Design notes: a minibinder against a ChsH2 zinc ribbon protein

The target was the ChsH2 rubredoxin-like zinc ribbon domain-containing protein from Actinomycetes, supplied as a sequence that may represent one domain of it. The binder was a minibinder of 68 residues. All structures here were modelled, and each verdict on a candidate came from a predicted interface score, not from a measured affinity.

Target sequence: MTTTSSALAQCSVARGVQGLADEFREIAEAHKTPVAQRCDRCGAGFFPPLLGCRECGSPELSWVSCGVTGTVGTFVTVHTAEATPSMAIPRRLLDKVPYTSVYVVPDALPAVRLPALMLGAQQERLAVGARVRLHDADGRTVHASIADDDAKEGR

The site on the target was largely hydrophobic. Its centre was a strand running from T74 to H79, which continued into a loop through T80, A81 and on to I89 and P90. To one side lay a greasy patch formed by V17, A21 and F24 from a helix, F47, P48 and P49 from a loop, and P115. Y99, S101 and Y103 lined a neighbouring strand, and R92 and R113 supplied positive charge.

Starting design, the first incumbent: GIRVFKAKLIDTGDYAAVIIDDSFGFDQVFVVPIEDKEDLDNFPERKDEIDTSDIDFDKPASVEIIPN

Predicted structure:
């Protein structure tokens, strides 16, 4: 189902970037889904959140659900080569190196590239076009995992 | 915020800047290929000098963060 007109809420852009960030977290937590913006004037979808539409400049923006399914658009796996890793990578990610940032194309919002974190052995199964499921464990961090169609080796 | 790291692409050894933007509570990772070391050493490191809305990469990468 590709109906994209249902908004979760209007974006409150008058309080600047910090207010938008707070609202992003609140909406994602309330609805248990990753969210992105859509312009009410021109229909453009985008992430990360902005105070005005990237295409037309309108401040009339809505939060919309990204859903929980999508495909891999691109990805980058990050390694570190040095003994002073606290200067190179945020500490919260240091213990997770190598880790992969995956840009997911949500089925619900194909114009959006949603960043998600993938850890562990599933990184070895990544390819452009792979099916993934999105997880929002705490409304802050979006994780991706390979979709469960691997009961057989049937790709 | 935005942090910039010097890196190399593992497959080719080419230089790259890796930008990590965690402004919305999770990391967006961007890879900007850089032609040579001198350009990498001069790549902007400050938030207001980098416009991540225009950065795009369209193929998977594996990068190794290297020291400054």
């Amino acid at each position: 189902m590709t109906t994209t007109s249902s908004a979760l809420a209007q974006c409150s852009v008058a309080r600047g970037v910090q207010g938008l960030a707070d609202e992003f977290r609140e909406i994602a937590e309330a609805h248990k889904t990753p969210v992105a913006q859509r312009c009410d004037r021109c229909g453009a979808g985008f992430f990360p959140p902005l105070l005005g539409c990237r295409e037309c400049g309108s401040p009339e923006l809505s939060w919309v659900s990204c859903g929980v399914t999508g495909t891999v658009g691109t990805f980058v796996t990050v390694h570190t080569a040095e003994a002073t890793p606290s200067m190179a990578i945020p500490r919260r990610l240091l213990d997770k190196v190598p880790y992969t940032s995956v840009y997911v194309v949500p089925d619900a919002l194909p114009a959006v590239r949603l960043p998600a974190l993938m850890l562990g052995a599933q990184q070895e199964r990544l390819a452009v076009g792979a099916r993934v499921r999105l997880h929002d464990a705490d409304g802050r961090t979006v994780h991706a995992s390979i979709a469960d169609d691997d009961a057989k080796e049937g790709r | 915020g935005i942090r910039v790291f010097k890196a190399k692409l593992i497959d080719t050894g080419d230089y790259a800047a890796v930008i990590i933007d965690d402004s919305f509570g999770f990391d967006q990772v961007f890879v900007v290929p850089i032609e040579d070391k001198e350009d990498l050493d001069n790549f902007p490191e400050r938030k207001d000098e980098i416009d991540t809305s225009d950065i795009d990469f369209d193929k998977p990468a594996s990068v190794e963060i290297i020291p400054n």

In the starting model, the binder's fourth strand (A61 to I65) paired with the target's T74 to H79 strand through backbone hydrogen bonds. Binder F24 and F26 sat in the greasy patch, V29 and V31 lay over V76, and D22 and D27 formed salt bridges with R92.

1. The first candidate carried P60Y/V63Q. In the incumbent, P60 sat in a loop against the target's F75 and V128, while V63, in the fourth strand, packed on V78 and shared backbone hydrogen bonds with T77 and H79. The pair was predicted to be severely damaging, and the starting design remained the incumbent. Neither new side chain could be placed with confidence, so the contacts explain little. Polar glutamine probably suited the hydrophobic V78 less well than valine, but the two substitutions were not separated.

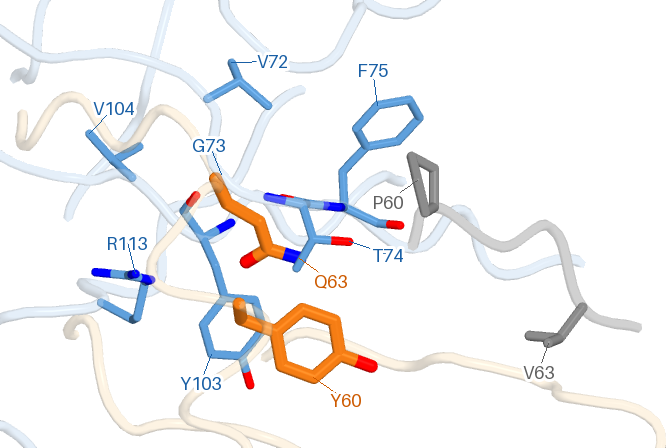
Close-up of P60Y/V63Q laid onto the earlier design's pose, with the old side chains gray, the new ones orange and target residues including T74, F75, Y103 and R113 blue. Here and below, any dashes link polar atoms that lie close in one sampled model; some don't hold up in repeat predictions, and the text doesn't count them.

2. The next candidate carried F26L. F26 was a loop residue whose ring lay among the target's F24, F47, P115 and T141. With this single substitution the binder was predicted to bind more tightly, and F26L was carried forward in the new incumbent. L26 kept all four contacts and added L114, R140 and V142. Elsewhere, binder D58 formed a salt bridge with R113. A likely reason is that leucine, smaller than phenylalanine but still hydrophobic, settled more easily into this greasy patch.

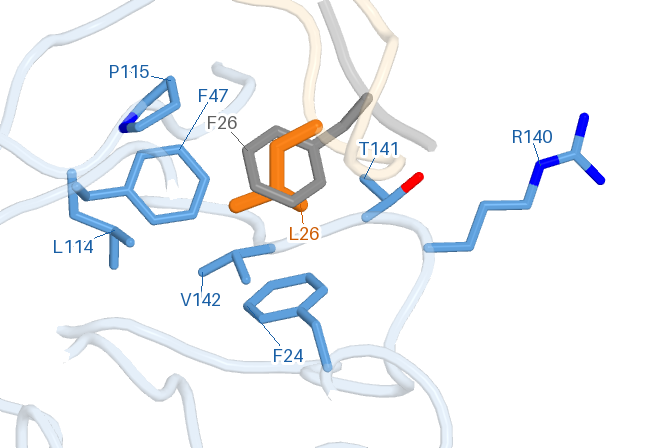
Close-up of F26L with target residues F24, F47, L114, P115, R140, T141 and V142.

3. This candidate carried G25A, in the loop beside L26. G25 made only slight contact with the target's G139 and R140. The substitution was predicted to be tolerated, with no real change, and the incumbent stayed. A25 remained at the margin, adding only a light touch on the target's F24. One extra methyl group there probably offered too little new surface to matter.

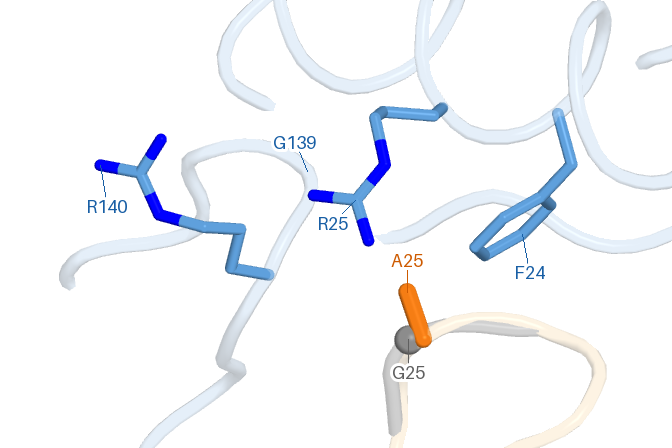
Close-up of G25A with target residues F24, R25, G139 and R140.

4. The candidate here combined V31L/E64Q. V31, in the third strand, packed on V76, and E64, in the fourth, lay against T80 and A81. No meaningful change was predicted, so the incumbent was kept. L31 held no lasting contact with the target. Q64 touched H79 and T80, and its side chain hydrogen-bonded to the backbone of T80. Binder D27 also gained L93, and V63 gained V76. The new polar contact may have offset the loss at position 31, though the pair cannot show this.

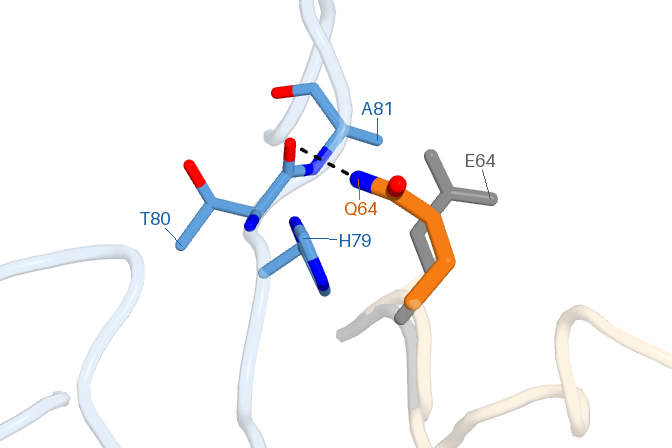
Close-up of E64Q with target residues H79, T80 and A81.

5. F5V/D27N came next. F5, in the first strand, packed on A88, I89 and P90, and D27, in a loop, made a salt bridge with R92. The candidate was expected to bind about as well as the incumbent, which was retained. V5 kept only A88. N27 lost the charge pairing but packed on L93, and its backbone hydrogen-bonded to S101. Binder I20 meanwhile picked up I89 and P90, which may have made up for the shorter side chain at position 5.

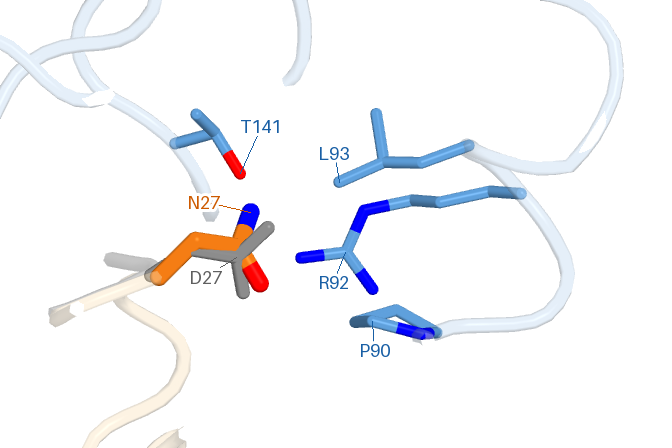
Close-up of D27N with target residues P90, R92, L93 and T141.

6. D58R reversed a charge in the loop leading to the fourth strand. D58 made a salt bridge with R113, and its backbone hydrogen-bonded to T74. The substitution was predicted to be tolerated, and the incumbent was unchanged. R58 kept the backbone bond but lost the salt bridge, as expected for two positive side chains. That this carried no predicted cost suggests the R113 bridge contributed little.

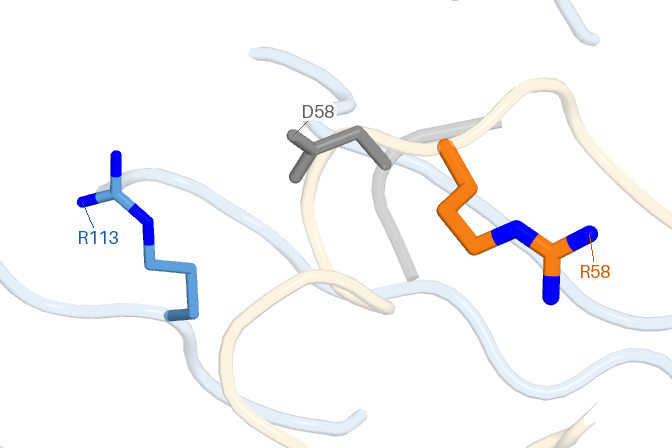
Close-up of D58R with target residue R113.

7. K59S shortened the neighbouring side chain. K59 only grazed T74 and F75. Predicted binding was essentially level with the incumbent, which therefore stood. S59 grazed the same two residues. The lysine side chain had evidently been doing little against the target in this model, so removing its length and charge left the interface much as it was.

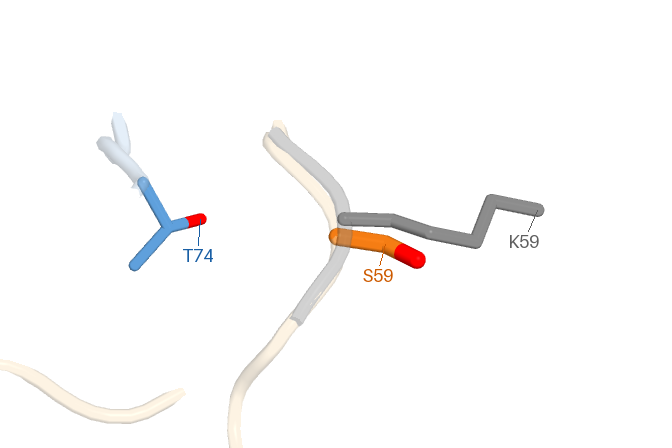
Close-up of K59S with target residue T74.

8. A61Y/E64H placed two ring-bearing side chains in the fourth strand. A61 shared backbone hydrogen bonds with F75 and T77, and E64 packed on T80 and A81. The candidate was predicted to be neither stronger nor weaker, and the incumbent continued. Y61 preserved both backbone bonds. H64 shifted to H79 alone, and binder I65 lost its contact with T80. Any benefit from the tyrosine may have been masked by the thinner contacts around T80, but the pair leaves that open.

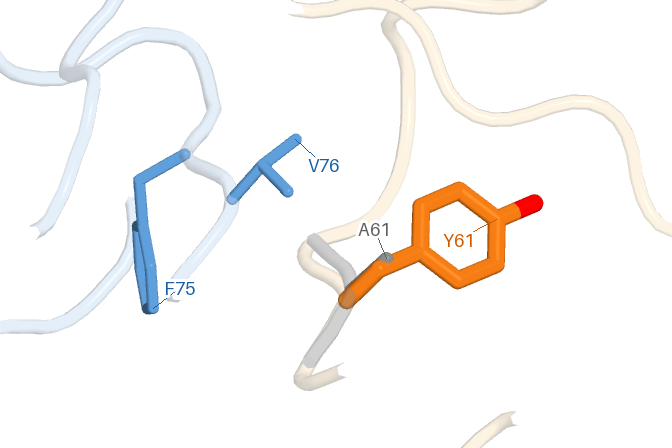
Close-up of A61Y with target residues F75 and V76.

9. This candidate joined Q28R to A61Y. Q28, at the start of the third strand, touched F47, P48 and P115, and A61 made its backbone bonds to F75 and T77. The candidate was predicted to be a stronger binder, and both substitutions passed into the new incumbent. R28 kept the three earlier contacts and added Y103, while Y61 held the same backbone bonds. Binder F57 lost V76. Arginine's longer side chain probably helped by spanning more of the surface. A61Y had brought no gain beside E64H, which points towards Q28R without proving it.

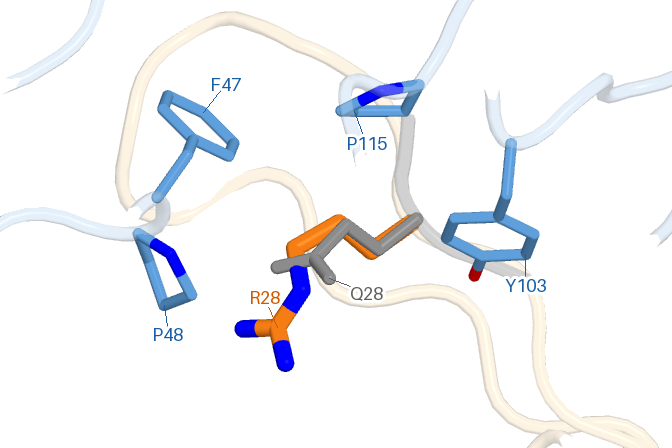
Close-up of Q28R with target residues F47, P48, Y103 and P115.

10. D27G/E64I was tried on the updated incumbent. D27 formed its salt bridge with R92, and E64 packed on H79, T80 and A81. The candidate was predicted to bind more weakly, and the incumbent held. I64 touched the same three residues as the glutamate had, whereas G27 only brushed R92 and S101. The missing side chain at position 27 is the more visible loss, since glycine offers neither charge nor bulk. Still, the two substitutions were not tested apart.

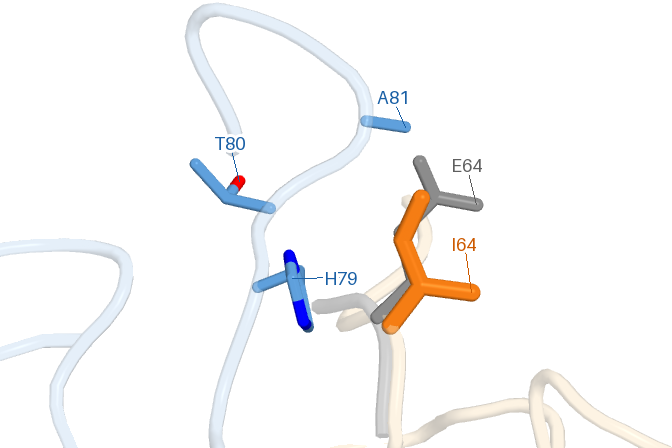
Close-up of E64I with target residues H79, T80 and A81.

11. F57L changed a loop residue that packed on Y103. The result was predicted to be neutral, and F57 stayed in the incumbent. L57 touched T74 and V76 as well as Y103. Leucine kept the hydrophobic character of the position but gave up the aromatic ring, and the wider contact may simply have balanced that loss.

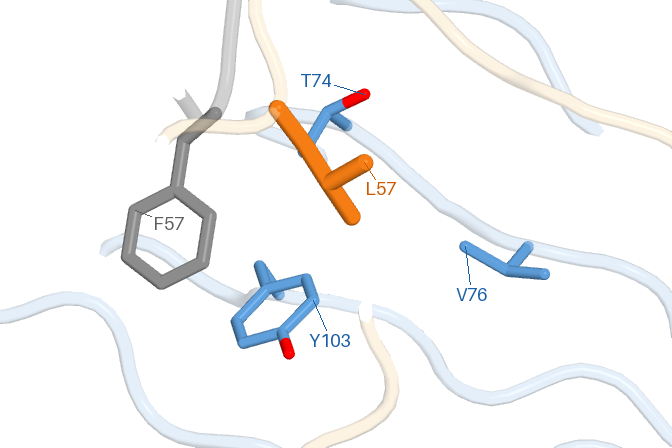
Close-up of F57L with target residues T74, V76 and Y103.

12. F5A cut the first-strand phenylalanine back to a methyl group. F5 packed on A88 and I89. This, too, was predicted to be tolerated, with no clear shift, and the incumbent remained. A5 made only faint contact with S86 and A88, and the salt bridge between binder D22 and R92 disappeared. Binder R3 now reached A88, and the backbone of D27 hydrogen-bonded to S101. These replacements may have covered the loss, which would fit the equally flat result for F5V/D27N.

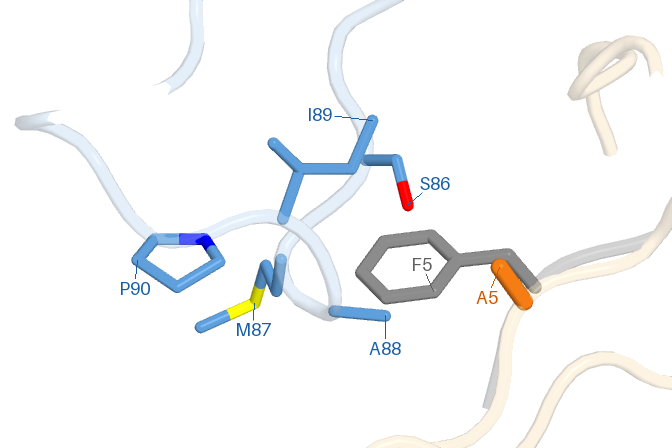
Close-up of F5A with target residues S86, M87, A88, I89 and P90.

13. I20P/F24N altered two hydrophobic contacts together. I20, in the second strand, packed on I89 and P90, and binder F24 lay among V17, A21, P48 and P49. A large predicted loss followed, and the incumbent was kept. P20 had no steady contact with the target, and N24 retained only P49. The likely reason is that polar asparagine is a poor match for a greasy pocket, although the proline may have done equal harm.

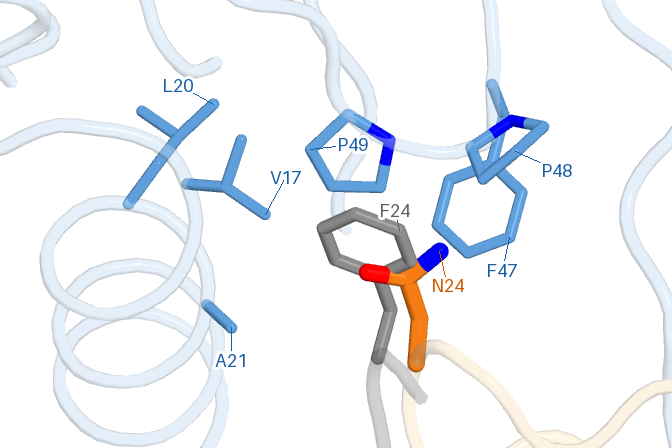
Close-up of F24N with target residues V17, L20, A21, F47, P48 and P49.

14. V29I/Y61F made two conservative changes in the central strands. V29 packed on V76 and S101, with a backbone hydrogen bond to Y103, and Y61 made its backbone bonds to F75 and T77. The candidate was expected to be a weaker binder, so V29 and Y61 stayed. I29 kept its contacts and added Y99, and F61 kept its backbone bonds. Elsewhere R28 lost Y103, and I65 lost a backbone bond to A81. These contacts do not clearly account for the result, nor do they show which substitution was responsible.

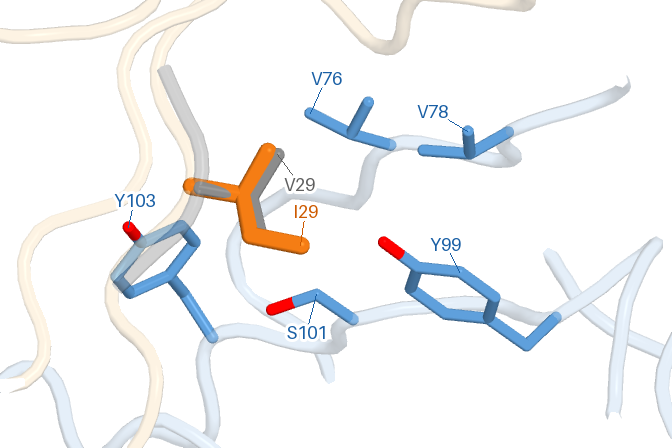
Close-up of V29I with target residues V76, V78, Y99, S101 and Y103.

15. I66V trimmed a residue near the end of the binder, where I66 just reached T84. It was predicted to be tolerated, with the incumbent unchanged. V66 had no lasting contact with the target. Since the isoleucine had hardly met the surface, there was little for the smaller side chain to lose.

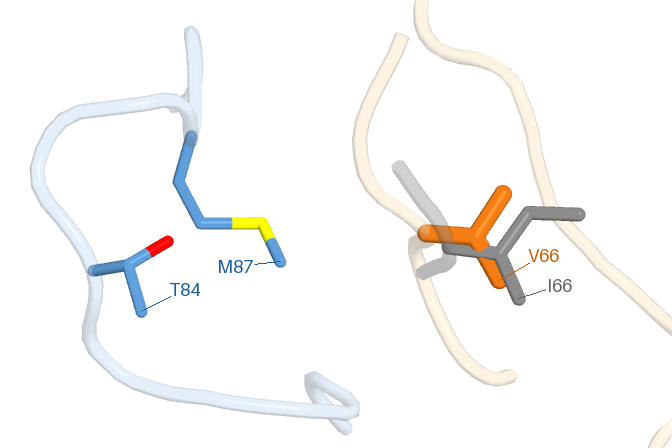
Close-up of I66V with target residues T84 and M87.

16. V29N/F57L revisited two positions. V29 packed on V76 and S101, with its backbone bonded to Y103, and F57 packed on Y103. The combination was predicted to be advantageous, and both substitutions entered the incumbent. N29 kept all of V29's contacts and added a hydrogen bond to Y99. L57 spread across T74, F75, V76 and Y103. Because F57L alone had been neutral, the gain probably needed V29N, whose polar side chain suits the hydroxyl-bearing Y99. V29N was never tested alone, so a joint effect remains possible.

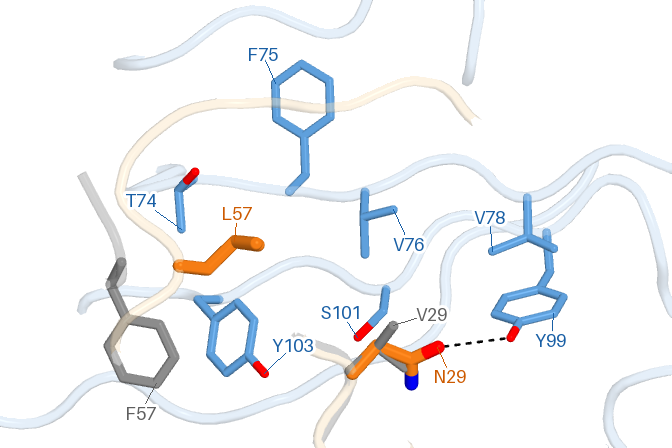
Close-up of V29N/F57L with target residues T74, F75, V76, V78, Y99, S101 and Y103.

The candidate in paragraph 16 was the overall best. It carried F26L, Q28R, V29N, F57L and A61Y, and was predicted to bind far more tightly than the starting design.

Final design: GIRVFKAKLIDTGDYAAVIIDDSFGLDRNFVVPIEDKEDLDNFPERKDEIDTSDIDLDKPYSVEIIPN

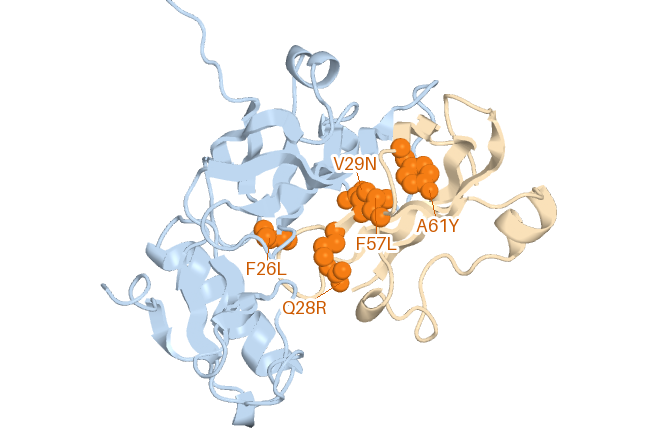
The whole final complex, with the target pale blue, the binder pale orange and the side chains that differ from the start shown as orange spheres.

What this target wants from a binder

The predictions favor a hydrophobic anchor in the patch around the target's F24, F47 and P115. Leucine at binder position 26 is the best-supported choice, because it was tested alone. Position 24 appears to need a large hydrophobic side chain against V17, A21, P48 and P49, and position 20 a hydrophobic one against P90 and L93. The evidence for both comes from one paired loss, so their separate weights are unknown.

The fourth strand should keep its backbone pairing with F75, T77 and H79. Valine at 63 and proline at 60 are the safer choices, though they too were tested only as a pair. Tyrosine at 61 is compatible with the best design, but its own contribution was never isolated.

Beside that strand, a long, positively charged arginine at 28 can span F47, P48, Y103 and P115. Asparagine at 29 can add a polar contact with Y99, whereas isoleucine there appeared only in a weaker pair. Leucine at 57 was neutral alone and part of a gain alongside V29N. At 27, aspartate can pair with R92. Asparagine was tolerated beside F5V, while glycine appeared in a predicted loss, so a side chain of some kind seems worth keeping.

Positions 5, 25, 58, 59 and 66 accepted the changes tried and offer room for other needs. At 64, glutamine, histidine and isoleucine brought no gain in any pair, so glutamate remains a reasonable default. The main things to avoid are polar side chains facing the greasy patch and combined changes that strip away several hydrophobic contacts at once.